# A helical minibinder against a TIGR02391 family protein

Tyr13 was the landmark of this site: a large aromatic residue on a helix of the target, a TIGR02391 family protein from Neisseria gonorrhoeae. Around it lay a largely helical surface, with acidic and basic side chains along its edges. Every structure and effect we will discuss came from computational prediction, and none was confirmed by experiment.

Here is the target: MHQDLHTACNDFYNEKKDYLSAAIEAVKVFEDKVQKQTGLHSIDGRELIEKAFGSKKSMLLLTNNKTQAEQNLEDGLEQLACGTWTGFRNPVQHELRANLSPSIFNDKDALDLISLVSYLLRKVEQTKKRAKPTSP

And here is the 66-residue starting binder: SGRRMTPEERRTALDALFDFSDATYDLERHLRRADGRGSEPDPAELARLAERNARAFARYMKARSQ

Folding the sequences together gives this model.
Amino acid sequence: MHQDLHTACNDFYNEKKDYLSAAIEAVKVFEDKVQKQTGLHSIDGRELIEKAFGSKKSMLLLTNNKTQAEQNLEDGLEQLACGTWTGFRNPVQHELRANLSPSIFNDKDALDLISLVSYLLRKVEQTKKRAKPTSP
Amino acid sequence: SGRRMTPEERRTALDALFDFSDATYDLERHLRRADGRGSEPDPAELARLAERNARAFARYMKARSQ
């Protein structure tokens, strides 16, 4: 159970709070977890995620990264994480998001985003640091 | 789809989501630990975790669709 995720989403229970804010706080929990797992506390966003995940040069691996299927999963994890951050955590998107119509993004969409973040948190917890980096 | 959830529906759906997430996490952890030992998972514990996971999924899907 990701207690930090539960706490971050408390505003989802409050009918007067912006349900999208709860989902964004969930994305922040994931970003903070990636910073902790990589030790890269001074960077964030897309740069952090691209250093953390992927089949080629990432600091973290979910799989053995040997077969094409495993490499595709590593790249897929990177792409999902990047897209989640770009869509909802990026400060520029935050300003534009204030104008989103509920017919485009509603509370059920926010719930689906929280579900996606739960998946991402579970997978980053399952990663291991990549052995024997190619650059000392 | 276009209808917003009531506060009670929101509470039910998020609670169900977190219960499902917990059930999934516990099941995956059990499987990974057995795999790490090179052994089969304990059948009784696997059945219990799988049943819990299936019930939690069904509860979440019902809450999400209302």
């Amino acid at each position: 159970m990701h207690q930090d995720l539960h706490t971050a989403c408390n505003d989802f229970y409050n009918e007067k709070k912006d349900y999208l804010s709860a989902a964004i706080e969930a994305v922040k929990v994931f970003e903070d977890k990636v910073q902790k797992q990589t030790g890269l506390h001074s960077i964030d966003g897309r740069e952090l995620i691209e250093k953390a995940f992927g089949s080629k040069k990432s600091m973290l691996l979910l799989t053995n990264n040997k077969t094409q299927a495993e490499q595709n999963l590593e790249d897929g994890l990177e792409q999902l994480a990047c897209g989640t951050w770009t869509g909802f955590r990026n400060p520029v998107q935050h300003e534009l998001r204030a104008n989103l119509s509920p017919s485009i993004f509603n509370d059920k969409d926010a719930l689906d985003l929280i579900s996606l973040v739960s998946y991402l948190l579970r997978k980053v917890e399952q990663t291991k640091k990549r052995a024997k980096p190619t650059s000392p | 789809s276009g209808r917003r959830m009531t506060p009670e529906e929101r509470r039910t759906a998020l609670d169900a989501l977190f219960d499902f997430s917990d059930a999934t996490y516990d099941l995956e952890r059990h499987l990974r630990r057995a795999d790490g030992r090179g052994s089969e998972p304990d059948p009784a514990e696997l059945a219990r975790l799988a049943e819990r996971n299936a019930r939690a999924f069904a509860r979440y899907m019902k809450a999400r669709s209302q």

The binder's first helix made most of the contacts, joined by its N-terminal loop and the end of its second helix. Each design was made from, and compared with, the best one so far, which we will call the parent sequence.

## The first helix and its flanks

We began with R4A/D15E, which on this prediction would make binding much weaker. The binder's Arg4 had only grazed the target's Tyr19 and Asp107, while its Asp15 hydrogen-bonded to Tyr13. The variant had no reliable pose. A longer acid may have misplaced that bond, but the two mutations could not be separated.

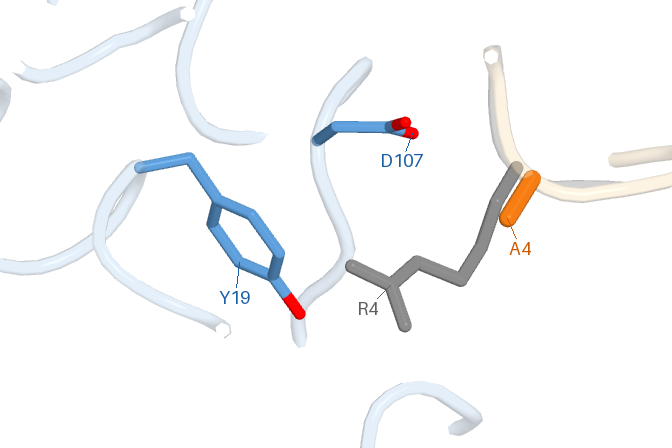
R4A beside the target's Tyr19 and Asp107, with the old side chain in gray, the new one in orange and target residues in blue. In every panel, a dashed line is a polar contact in that particular model; the text counts only contacts that most of the models share.

Swap in L14F, and we ended up with a weaker predicted binder. Its Leu14 had rested against the target's Phe12, Tyr13 and Leu111. Phenylalanine is also hydrophobic, but larger and flatter, and perhaps did not fit in this setting. With no dependable pose, that remained a guess.

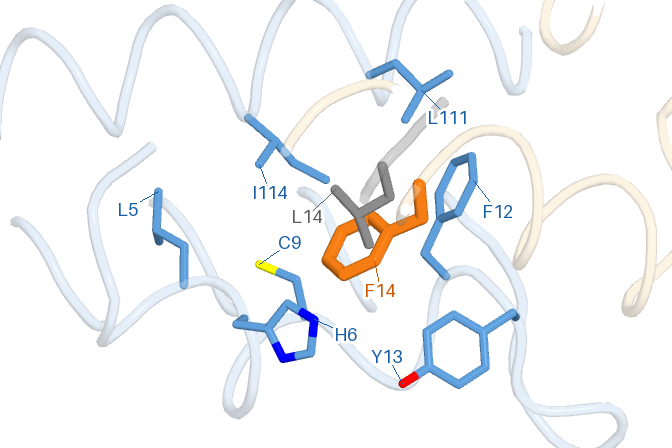
L14F among the target's Cys9, Phe12, Tyr13 and Leu111.

With R32Q/S65M, the modelled grip neither tightened nor loosened appreciably. The binder's Gln32 lay against the target's Gln126 as arginine had, suggesting that this contact needed no charge. On the second helix, Ser65 had brushed the target's Lys108, and methionine found no lasting partner.

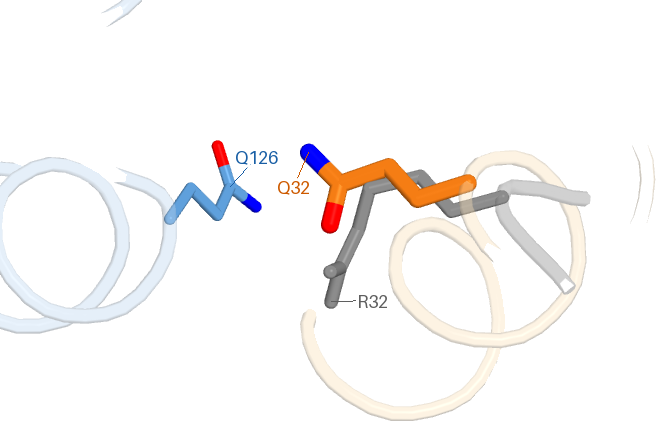
R32Q next to the target's Gln126.

As for predicted binding, the L14R/F18I variant was severely impaired. Both positions sat mid-interface on the first helix, where the binder's Phe18 had covered the target's Met1, Leu5, His6 and Cys9. No credible pose emerged. Putting a charge among nonpolar neighbours and removing a broad ring were both plausible causes.

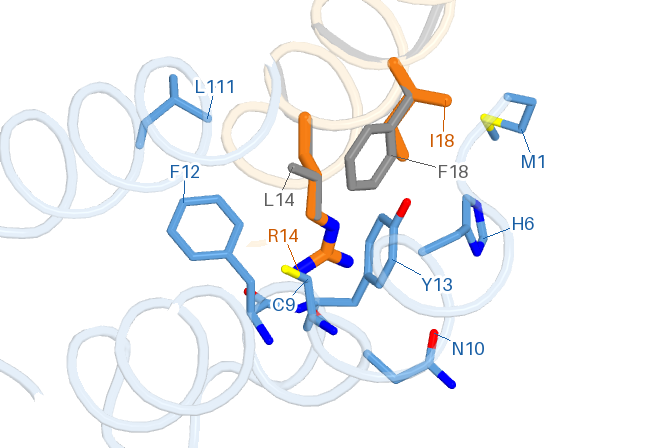
L14R/F18I laid onto the earlier design's pose, near the target's His6, Cys9, Tyr13 and Leu111.

Consider R11V/S21Y. Relative to the parent sequence, computed affinity was sharply lowered. The binder's Arg11 had leaned on the target's Tyr13, and its Ser21 had hydrogen-bonded to Ser118. Valine has little reach and suits helices poorly, while tyrosine needs far more room than serine. Either could have mattered, as the variant could not be placed with confidence.

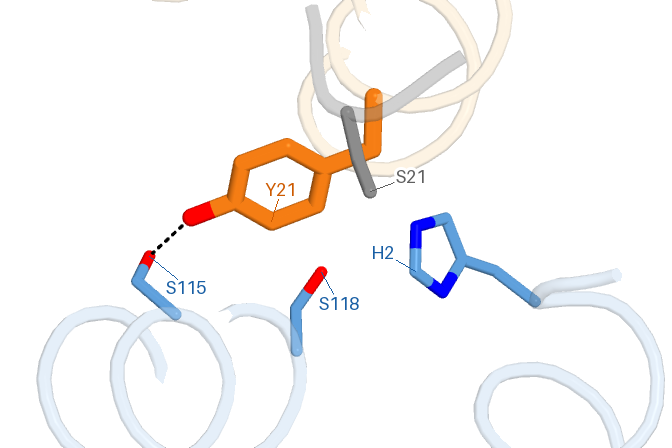
S21Y facing the target's His2, Ser115 and Ser118.

The prediction for A13V/L17S was much weaker binding, again without a trustworthy pose. The binder's Ala13 had scarcely reached the target's Leu111, whereas its Leu17 had nestled against Ile114 and Ser115. Serine probably left that surface poorly covered, though the branched valine could also have disturbed the helix.

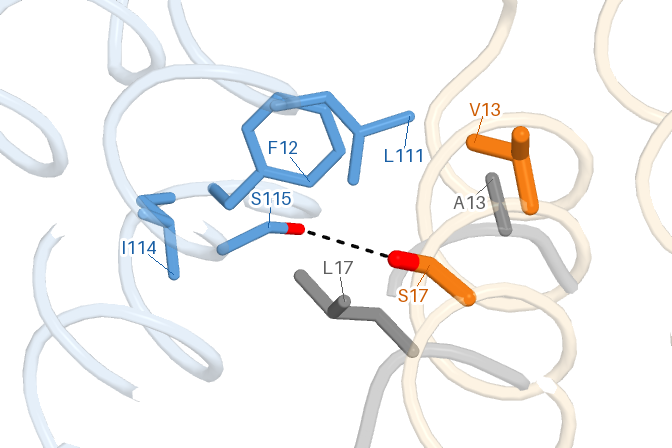
A13V/L17S near the target's Phe12, Leu111, Ile114 and Ser115.

## The C-terminal end and the interface margins

Swapping in Q66R gave a far weaker binder in the model, with no reliable pose. The binder's terminal Gln66 had made only glancing contact with the target's Lys108. Repulsion between positive charges was conceivable, but so faint a contact did not explain so large an effect.

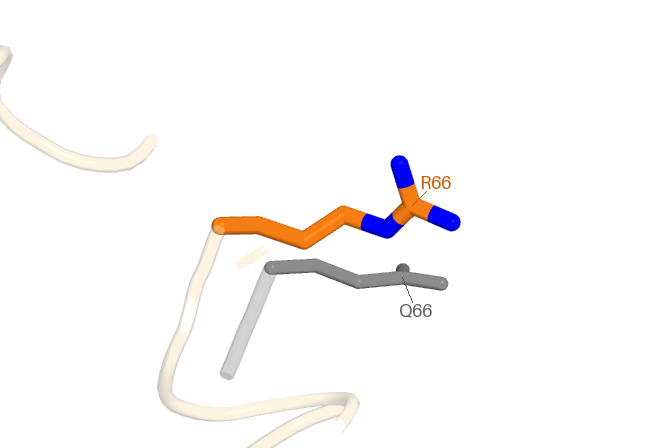
Q66R, with no target residue close enough to be drawn.

The predicted grip of Y25N/S65E stayed about the same. The binder's Tyr25 had lain against the target's Arg122, while asparagine just skimmed Arg122 and Met1. Glu65, like serine, hardly reached the target's Lys108, and the binder's Arg64 no longer sat close to that like charge. Either the ring mattered little here, or small effects cancelled.

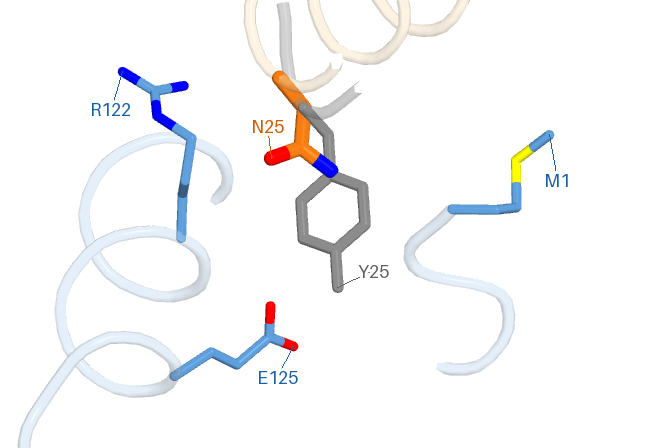
Y25N near the target's Met1, Arg122 and Glu125.

In computed binding, A58E was essentially unchanged. Neither alanine nor glutamate at this second-helix position kept any contact with the target, so the added charge presumably had nothing to act on. The starting binder remained the parent sequence.

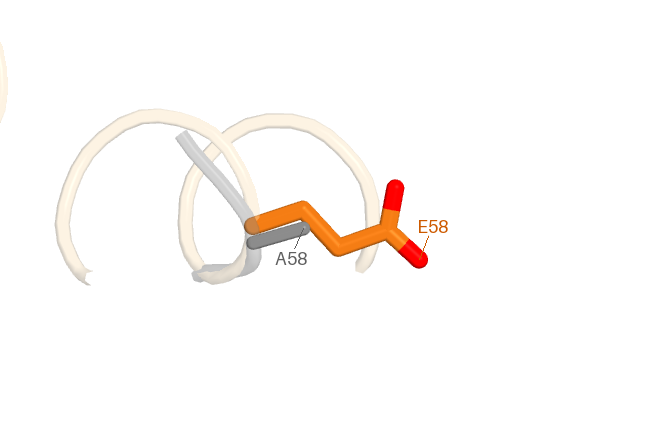
A58E, with no target residue near enough to show.

## The middle of the first helix

Now consider S21L, which greatly raised the predicted affinity. The binder's serine had hydrogen-bonded to the target's Ser118; leucine instead packed against both Ser118 and His2. Leucine favors helices, and burying its nonpolar surface may have been worth more than a bond that water could also supply.

The neighbours shifted too. The binder's Leu14 exchanged the target's Leu111 for Cys9, Asp15 bonded to His6, and Phe18 reached His2, while Leu17 left Ser115. S21L was carried into the new parent sequence.

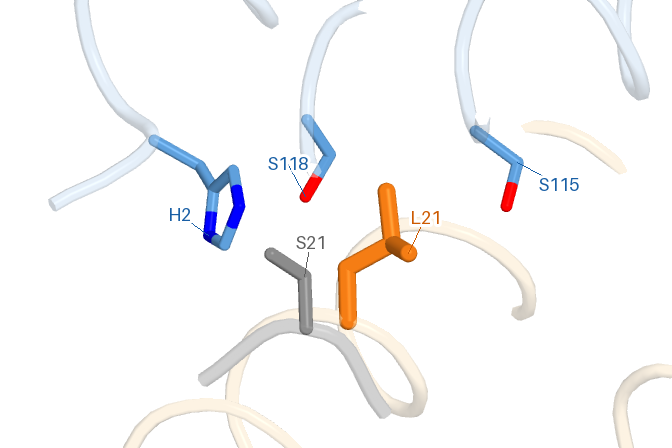
S21L beside the target's His2, Ser115 and Ser118.

By the model's account, F18L would weaken binding. The binder's Phe18 had spanned the target's His2, Leu5, His6, Cys9 and Ile114, and leucine kept only His6. The binder's Asp15 also lost its bond to His6, and Leu21 and Asp22 lost hold of His2. Hydrophobicity alone seemed insufficient where a broad ring had bridged the target's helices.

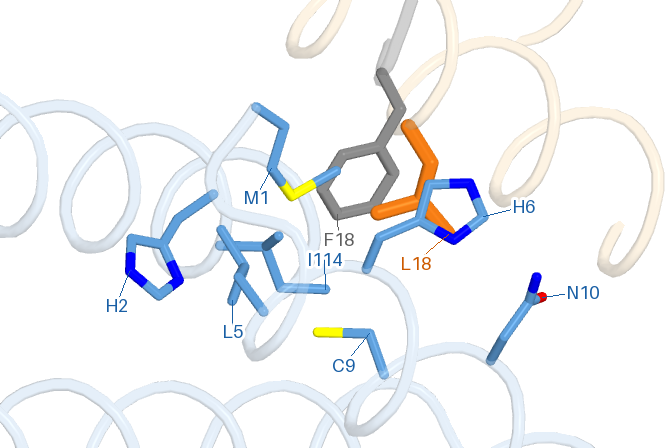
F18L among the target's His2, Leu5, His6, Cys9 and Ile114.

Put in R4P/L14F, and the binder came out stronger in the prediction. In its loop, Arg4 had rested on the target's Pro102, whereas proline only brushed Asp107. Phe14 kept leucine's contacts with the target's His6, Cys9 and Tyr13, and traded Phe12 for Asn10. Near the target's N terminus, the binder's Asp22 and Tyr25 gained contacts as Phe18 and Leu21 let go of His2.

Recall that L14F alone had fared worse in the starting binder. Leu21 may have reseated the helix to suit the ring, or proline may have helped by stiffening the loop. Neither mutation could take sole credit, and both joined the parent sequence.

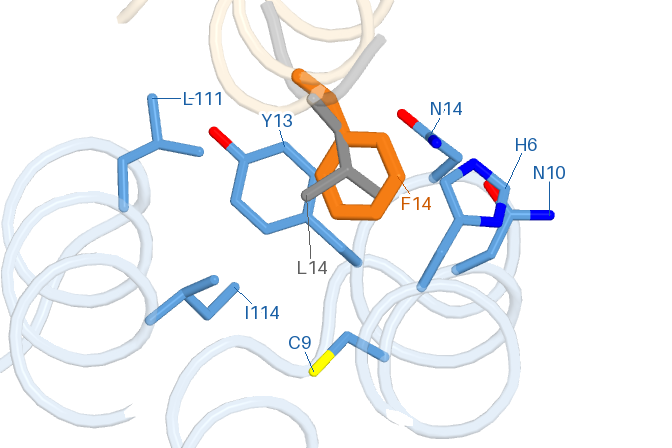
L14F against the target's His6, Cys9, Asn10 and Tyr13.

## Along the first helix and into the N-terminal loop

The modelled grip of E28W loosened drastically. Late in the first helix, the binder's Glu28 had formed salt bridges with the target's Arg122 and Lys123 and a hydrogen bond with Gln126. Tryptophan lay against Arg122, Glu125 and Gln126, but made none of those bonds. Packing apparently could not replace charge pairing, even with contacts to the target's His2 regained elsewhere.

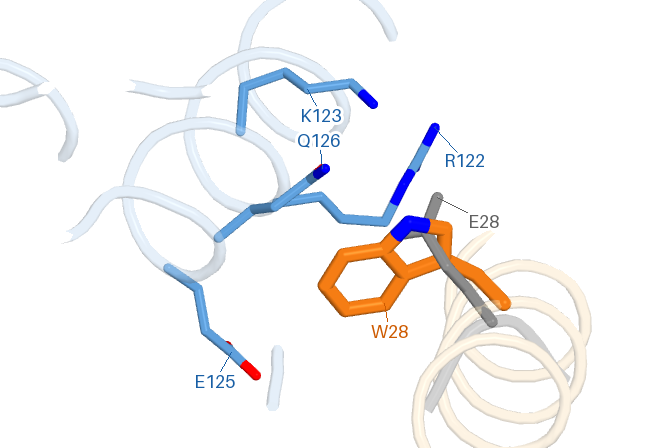
E28W near the target's Arg122, Lys123, Glu125 and Gln126.

Predicted binding was badly impaired in the F14S variant. The binder's ring had covered the target's His6, Cys9, Asn10 and Tyr13. Serine retained Tyr13 and hydrogen-bonded to Asn14, but abandoned the rest. That new bond seemed poor compensation for the lost buried surface.

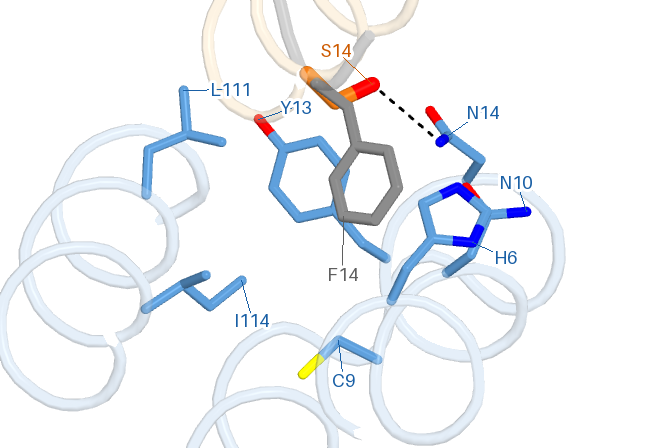
F14S near the target's His6, Cys9, Asn10, Tyr13 and Asn14.

Take L21K/R32E: computed affinity fell far below that of the parent sequence. The binder's Lys21 still touched the target's Ser118 and added a hydrogen bond to Ser115, while Glu32 nearly lost the contact arginine had made with Gln126. The binder's Met5, Leu17 and Tyr25 shed contacts too. Lysine's charge may have been costly in leucine's place, although R32E could have shared the blame.

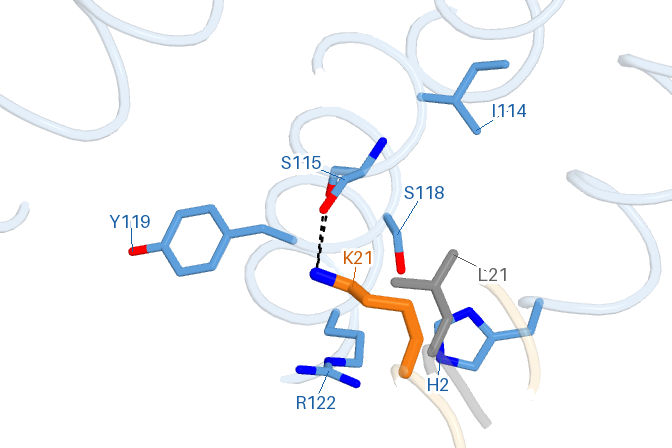
L21K near the target's His2, Ser115, Ser118 and Arg122.

According to the prediction, M5F/A44V would strengthen binding. Like methionine, the binder's Phe5 made a backbone hydrogen bond to the target's Asp107 and packed against Asp107 and Lys108, but it also reached Leu111. Nearby, the binder's Arg3 gained a backbone bond to Lys108, and Arg10 gave up its salt bridge with Asp107 while bonding to the backbone of Asn14.

Position 44, on the second helix, had no steady target contact with either side chain. The extra hydrophobic contact at position 5 was thus the likelier cause, though it was never isolated. Both mutations entered the parent sequence.

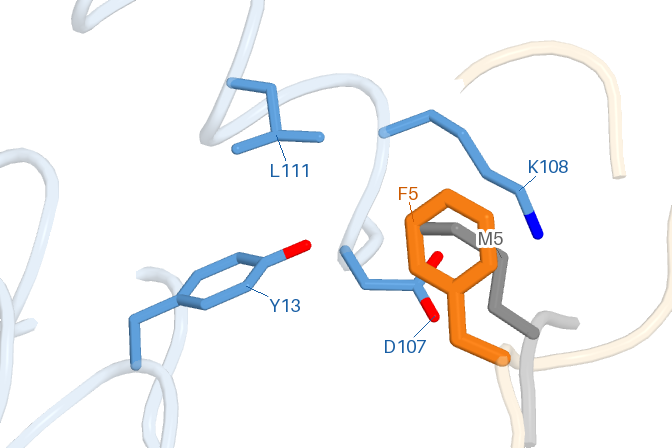
M5F beside the target's Tyr13, Asp107, Lys108 and Leu111.

With E28Y swapped in, the binder was expected to be weaker. Tyrosine rested on the target's Arg122, but glutamate's salt bridges to Arg122 and Lys123 and its bond to Gln126 were gone. As with tryptophan, a neutral ring seemed a poor partner for this basic patch.

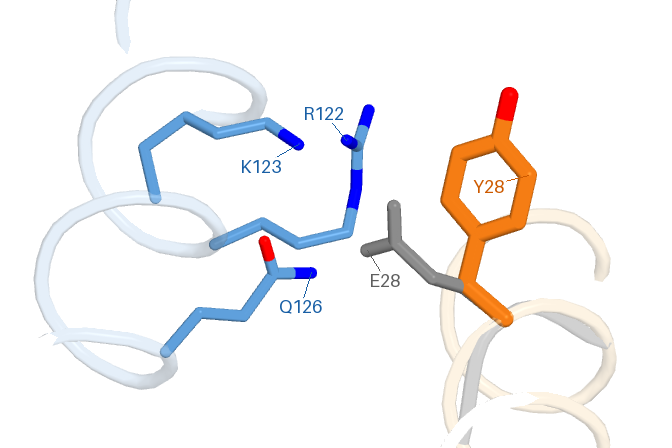
E28Y facing the target's Arg122, Lys123 and Gln126.

For R10F/F14L, the predicted grip slackened greatly. The binder's Arg10 had touched the target's Tyr13, Lys17 and Tyr19 and bonded to the backbone of Asn14. Phenylalanine kept the tyrosines, reached Asp107 and Leu111, and removed a like-charge pairing with Lys17, but could not make that bond. Leu14 held the target's Cys9 and Asn10 and picked up Leu111, yet lost His6 and Tyr13.

Elsewhere, the binder's Phe5 slipped off Leu111, and its Arg11 lost a salt bridge to the target's Glu15. Since Leu14 had served in earlier parents, the damage may have come from Phe10 or from the combination.

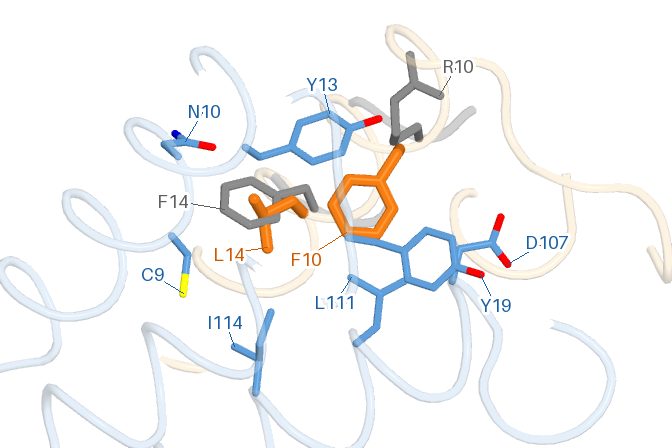
R10F/F14L near the target's Cys9, Asn10, Tyr13, Tyr19, Asp107 and Leu111.

## The whole interface

The best design overall carried R4P/M5F/L14F/S21L/A44V. It was predicted to bind far better than the starting binder, and its interface was modelled with confidence.

Here is its sequence: SGRPFTPEERRTAFDALFDFLDATYDLERHLRRADGRGSEPDPVELARLAERNARAFARYMKARSQ

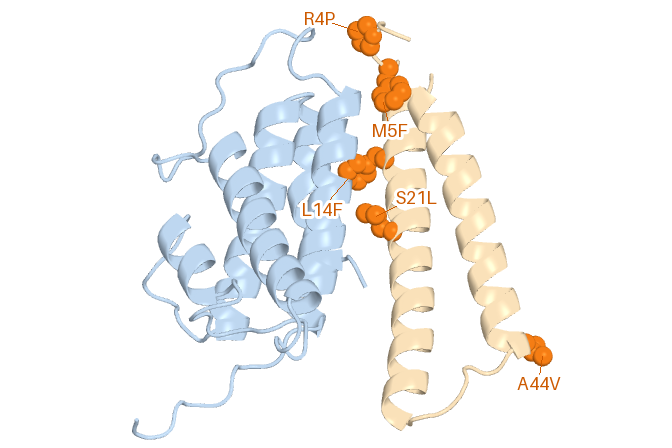
The final complex, with the target in pale blue, the binder in pale orange and the side chains that differ from the start as orange spheres.

So what did this target want? The predictions favored a hydrophobic stripe along the binder's first helix. Phe14 covered the target's His6, Cys9, Asn10 and Tyr13; Leu17 met Leu111 and Ile114; Phe18 bridged His2, Leu5, His6 and Ile114; and Leu21 lay on His2 and Ser118. Position 18 preferred its ring to leucine, and position 21 preferred leucine to serine. Position 14 needed nonpolar bulk, with phenylalanine favored only alongside Pro4 and Leu21.

At the ends of that stripe, the predictions favored the binder's Glu28 opposite the target's Arg122 and Lys123, and a loop that bonded through its backbone to Asp107 and Lys108, probably helped by Phe5 on Leu111. The binder's Arg10, Arg11 and Arg64 supplied further polar contacts, though none was tested alone. Positions 25, 32, 58 and 65 appeared more tolerant, at least of the mutations in designs that changed little.

The predictions argued against small polar or charged residues in the stripe, aromatic replacements for Glu28, and arginine at position 66. They also cautioned against prizing a new hydrogen bond when it came at the cost of hydrophobic packing.